Engineer: A tryptophan sits just ahead of the active-site cysteines of our target, a thioredoxin from Chloroflexota. We start with a 63-residue minibinder.

Target: MVAELNHISDDTFEAQVIEAEQPVLVDFGADWCHPCRQLDPIVSELADELHGKVKVAKFNIDTNMKTPVRYGVMGVPTLILFINGEDRERVIGYQSKKRILAQLEPHLKQS

Starting binder: QKLSYNEFPRGLSRRERVAFIIKEIEERLKGPMSPDERKKAIAALKKYYKMMEEIEEEEKKKQ

Structure prediction before any mutation:
């Protein structure tokens, strides 16, 4: 059973991402975004593989507009890795799990 | 100390970032979408248009 991913909003972003003690990978998407649907199973697999190491969560830019503007999310899907409240890496557009992990890995090994 | 994506990633202003989001939605609306996706995209676009108006009003007050 694939775990349901948490949805983060403008109101919860500070507590759940900025103040988080472990890295957080946020999947910025939208309901009208077909590539976002193609990425969903990959994001779920990432959540399972990184469980306990990186929190993986979803964010809908249509109902929460402040955060995407604040962080310069100009298209969807966009994945952003936050570590200690700072955006450290982003993956723009649809990409395979392998390529996503390759982009995230250097930031996770620094602990 | 670090100029990160937190405030000004790549030097774009709030107005410019909102403009890019608006353009993304407008471009998607030009292509194929289900009726439900189109309805949601139009609703989102209206919200971002409103945000743009608010930003432009704030900028006018500073002049």

Analyst: That tryptophan is the target's W32. All structures and binding outcomes here are computed, not measured.

Engineer: What does M51->F do? The binder's M51, in helix 3, rests on target M65.

Analyst: Predicted affinity rises, and this becomes the parent sequence. The ring keeps M65 and adds target K66 and V69, probably covering more nonpolar surface.

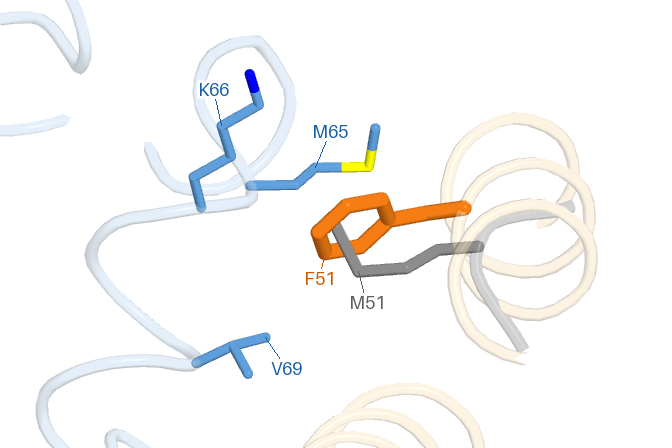
M51->F beside target M65, K66 and V69, with the old side chain gray, the new orange and the target blue. Here and below, any dashes link polar atoms that lie close in one sampled model; the discussion ignores those that don't recur across predictions.

Engineer: Next come L3->I, R17->M, E37->Y and A41->Y. L3 has no steady contact, R17 in helix 2 hydrogen-bonds to the backbone of target V69 and R70, and E37 and A41 in helix 3 touch W32.

Analyst: The variant ranks lower. The tyrosines reach target H34 and V73, among others, but the pose shifts and M17 cannot make arginine's hydrogen bonds. Either change could outweigh the added packing.

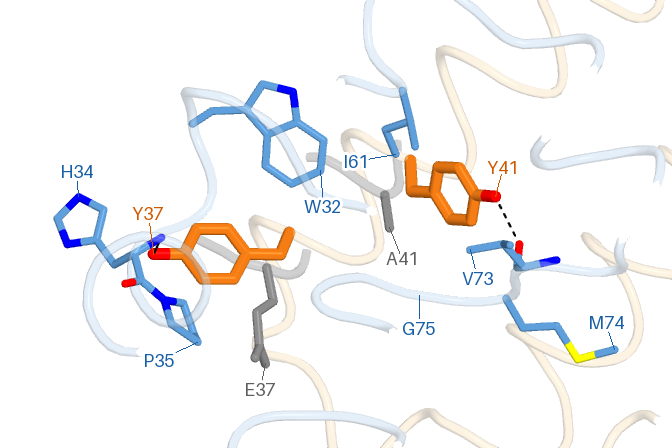
E37->Y and A41->Y near target W32, H34 and V73, with the old binder laid onto the new pose.

Engineer: And Y5->N, K47->F, Y48->M and F51->V? Y5 in helix 1 touches target R90, the others touch target M65, and Y48 also hydrogen-bonds to the backbone of target I61.

Analyst: Predicted affinity falls sharply, and no reliable pose emerges. Removing three contacting aromatics together may be too much.

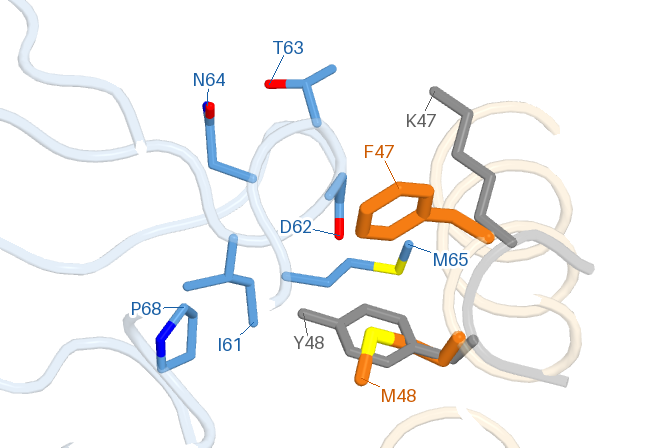
K47->F and Y48->M near target I61 and M65, with the variant laid onto the earlier pose.

Engineer: What about Y5->P with P9->A, in helix 1? Y5 leans on R90, while P9 lacks a lasting contact.

Analyst: The pair is predicted to be beneficial and is kept. P5 touches target R90 and I92, A9 meets target G72, and binder R10 gains a salt bridge to target D87. Proline usually suits a helix's start better than its interior, which may help.

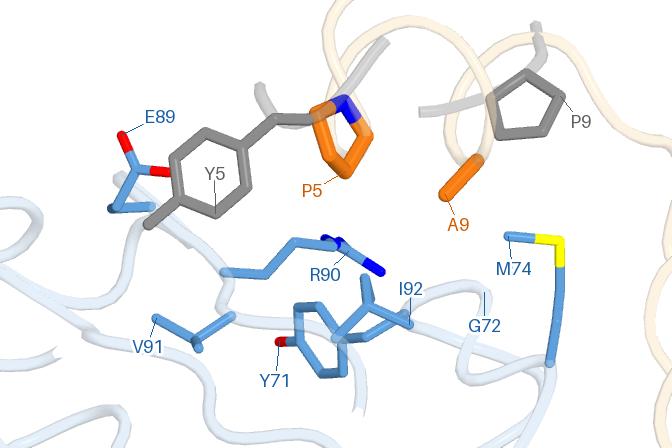
Y5->P and P9->A near target G72, R90 and I92.

Engineer: Now A9->F, E24->A, A41->V and F51->T. On the target, A9 touches G72, E24 in helix 2 touches W32 and G75, A41 touches W32, and F51 touches M65 and V69.

Analyst: This ranks far lower, with no trustworthy pose. Crowding at the two alanine sites is plausible, but no mutation can be singled out.

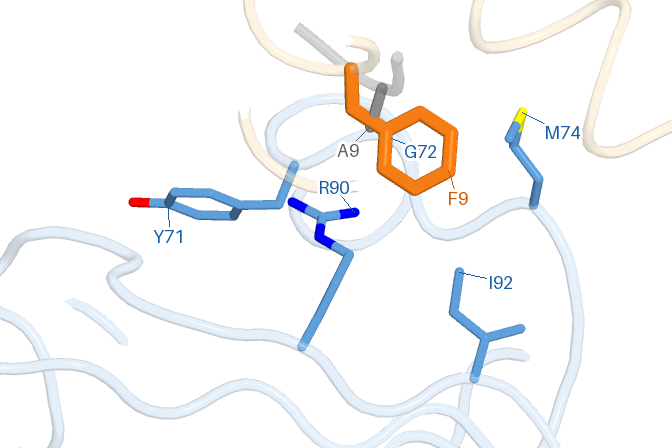
A9->F near target Y71, G72 and M74.

Engineer: How does E24->D fare, shortening the acid that lies against W32 and G75?

Analyst: The modelled interaction gets stronger, so D24 stays. It keeps G75 and hydrogen-bonds to the backbone of target V76. The shorter side chain apparently places its carboxylate better.

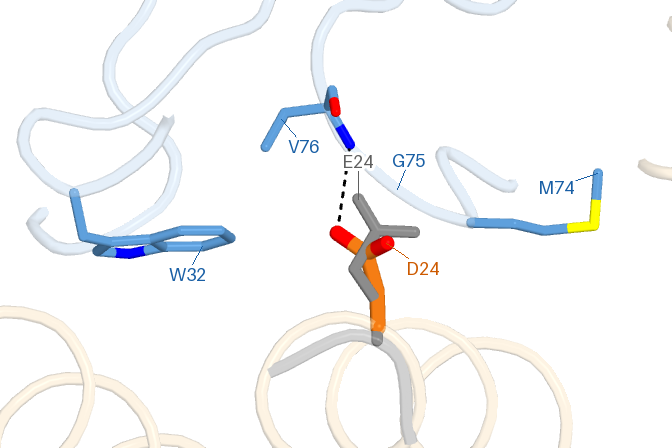
E24->D beside target W32, G75 and V76.

Engineer: Then P5->Y and I21->F? P5 touches R90, and I21 in helix 2 sits on target V73 and M74.

Analyst: Predicted affinity falls steeply. Y5 bonds to M74's backbone and F21 adds target I61 and P68, but binder N6 and R10 lose their links to D87. The extra bulk may displace helix 1.

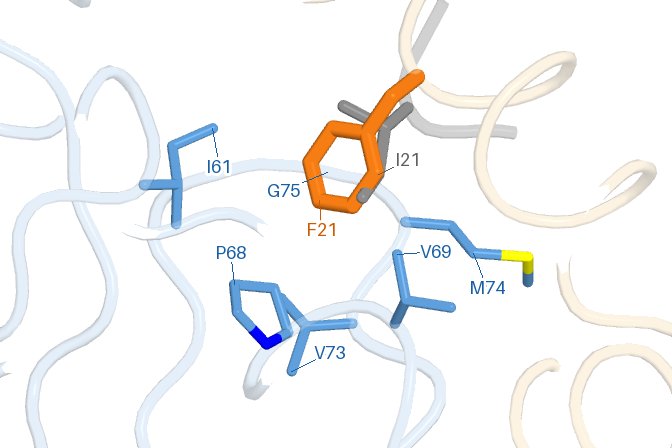
I21->F among target I61, P68, V73 and M74.

Engineer: Consider K2->P, G11->K, R28->H and K60->R. Only R28, in helix 2, has steady contacts, packing on W32 and bonding to V76's backbone.

Analyst: The variant ranks higher and becomes the parent sequence. H28 keeps only W32, the other three remain off the interface, and binder E37 gains a hydrogen bond to H34. These contacts don't reveal which mutation helps.

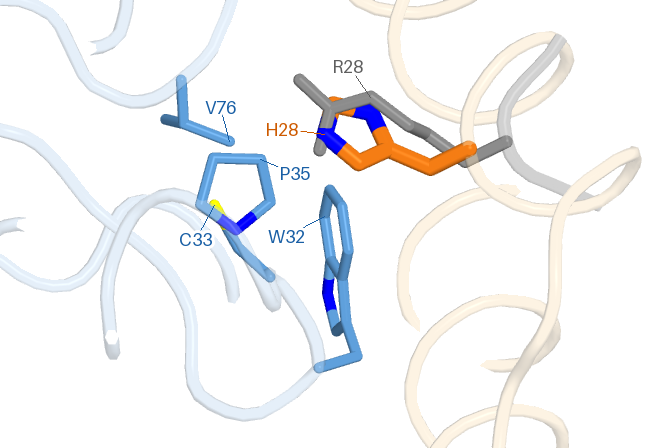
R28->H near target W32, P35 and V76.

Engineer: What of F8->W and A9->D? These helix 1 residues touch M74 and G72, respectively.

Analyst: They are predicted to be deleterious. W8 spans G72 and M74, but D9 makes no stable contact, and binder P5 and N6 lose interactions with R90 and D87. Added bulk or charge may unsettle this helix.

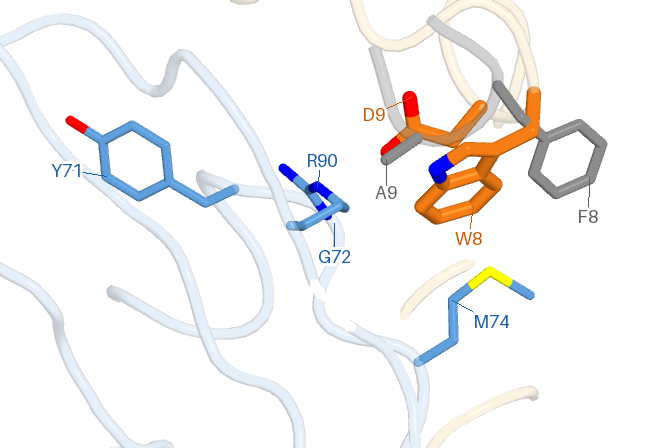
F8->W and A9->D near target G72, M74 and R90.

Engineer: In helix 2, F20 rests on M74 and I25 on W32. What happens with F20->Y and I25->M?

Analyst: Predicted affinity holds steady, so the parent sequence stands. Both contacts persist and M25 adds I61, while E37 loses H34, perhaps an even trade.

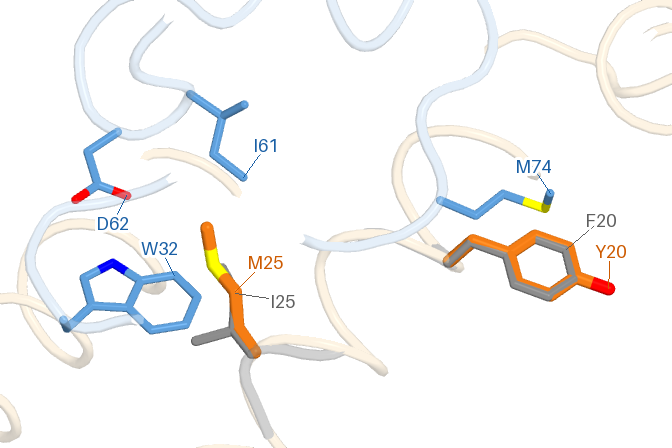
I25->M and F20->Y near target W32, I61 and M74.

Engineer: And F20->Y alone, at that M74 contact?

Analyst: It is predicted to be neutral and isn't adopted. Y20 still covers M74, suggesting the ring matters more than the hydroxyl.

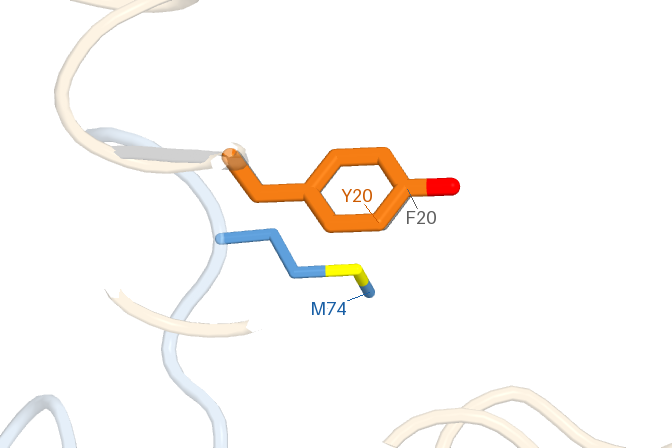
F20->Y beside target M74.

Engineer: How about V18->R in helix 2 and K47->I in helix 3, which touch V69 and M65, respectively?

Analyst: The modelled interaction gets much weaker. Both contacts survive, but binder Y48 loses packing on I61, and F51 on V69. A charge beside V69, or a branched residue beside M65, may disturb the fit.

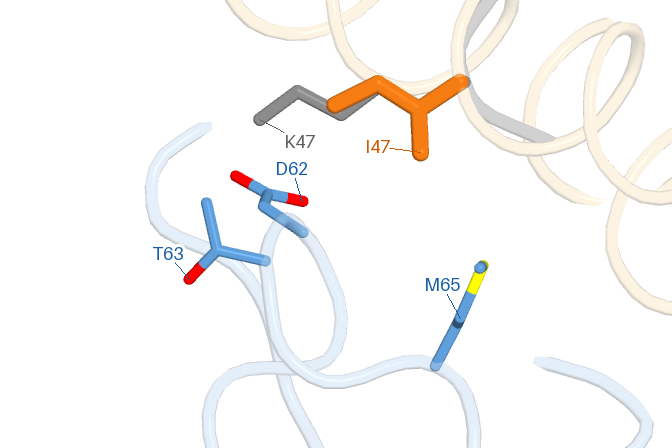
K47->I near target D62, T63 and M65.

Engineer: What does R10->K do? In helix 1, R10 makes both a salt bridge and a backbone hydrogen bond with D87.

Analyst: It ranks about the same, and R10 stays. Lysine keeps only the salt bridge, so positive charge seems sufficient.

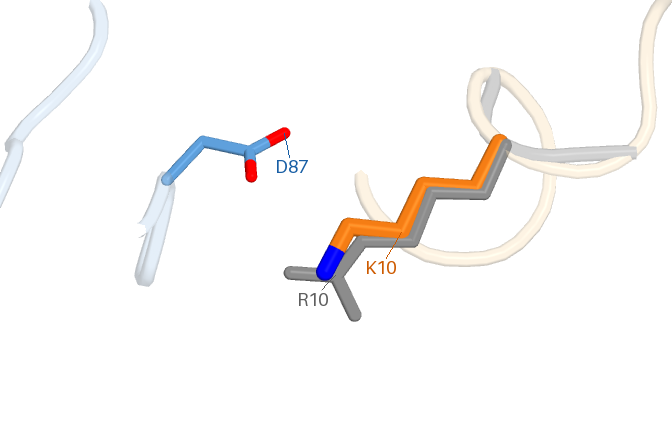
R10->K beside target D87.

Engineer: And E37->I, where the glutamate touches W32 and hydrogen-bonds to H34?

Analyst: Predicted affinity is essentially unchanged, leaving the parent sequence in place. I37 retains only W32, so the H34 bond appears dispensable.

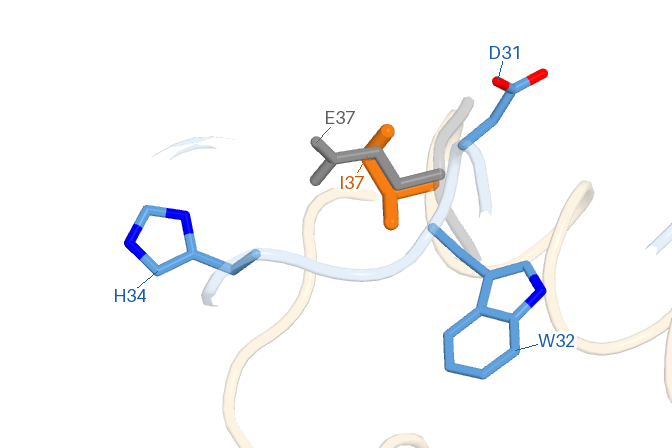
E37->I near target D31, W32 and H34.

Engineer: What about I21->K? The isoleucine currently lies against M74.

Analyst: That is predicted to be strongly deleterious. K21 touches I61 instead, and binder A44 and Y48 lose packing on target D62 and I61. A charge probably fits poorly in this nonpolar patch.

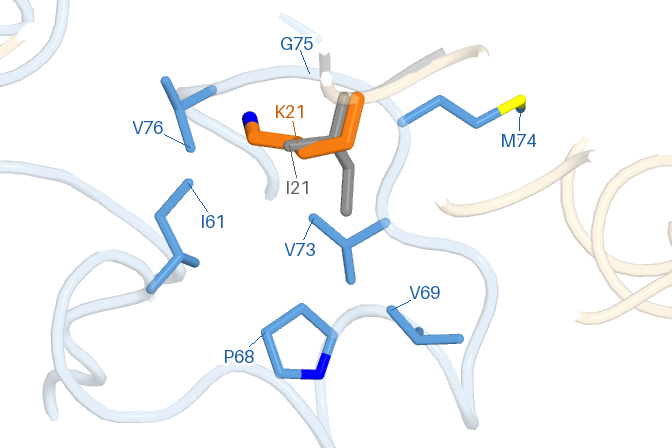
I21->K among target I61, V73 and M74.

Engineer: Take F20->Y with F51->M. F20 touches M74, and F51 touches M65 and V69.

Analyst: The variant ranks higher and is kept. Y20 holds M74, M51 touches only M65, binder I21 moves from M74 to P68, and binder K40 and K47 bond to target D31 and D62. Since F20->Y alone is neutral, restoring methionine appears to help, possibly only alongside Y20. Phenylalanine wins in the starting design, so this position's preference seems to depend on the surrounding sequence.

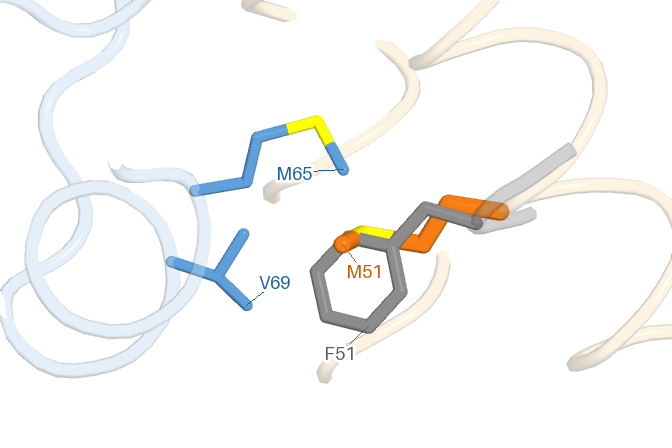
F51->M beside target M65 and V69.

Engineer: Which design is best overall?

Analyst: That last variant, which ranks far higher than the start and has a confidently predicted interface.

Final binder: QPLSPNEFARKLSRRERVAYIIKDIEEHLKGPMSPDERKKAIAALKKYYKMMEEIEEEERKKQ

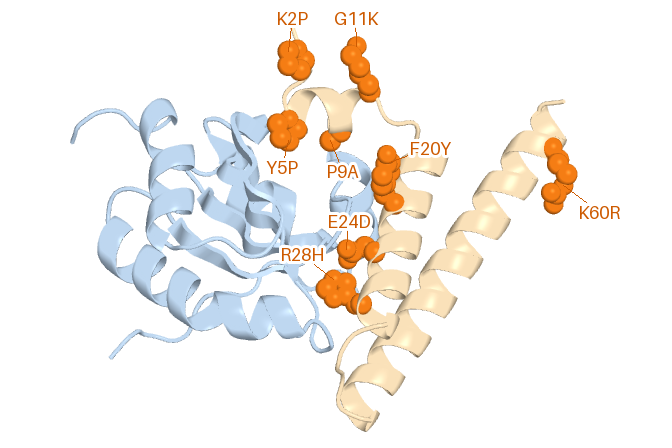
The final complex, target pale blue and binder pale orange, with side chains that differ from the start as orange spheres.

Engineer: So what does this target want?

Analyst: The predictions favor covering its nonpolar residues. Binder I25, H28, M33, E37 and A41 surround target W32, aromatics at binder 8 and 20 cover M74, and methionine or phenylalanine at 51 meets M65. Binder 18 and 21 do best with medium-sized hydrophobic side chains, near V69 and P68.

The favored polar anchors are binder R17, D24 and Y48, bonding to the target backbone, and a positive charge at 10 facing D87. Helix 1 does well with P5 and a small residue at 9.

Above all, avoid lysine at 21. Be wary too of bulk at 9, 21 or 41, charge at 9 or 18, and replacing R17, K47 or Y48, though that evidence comes only from combined mutations.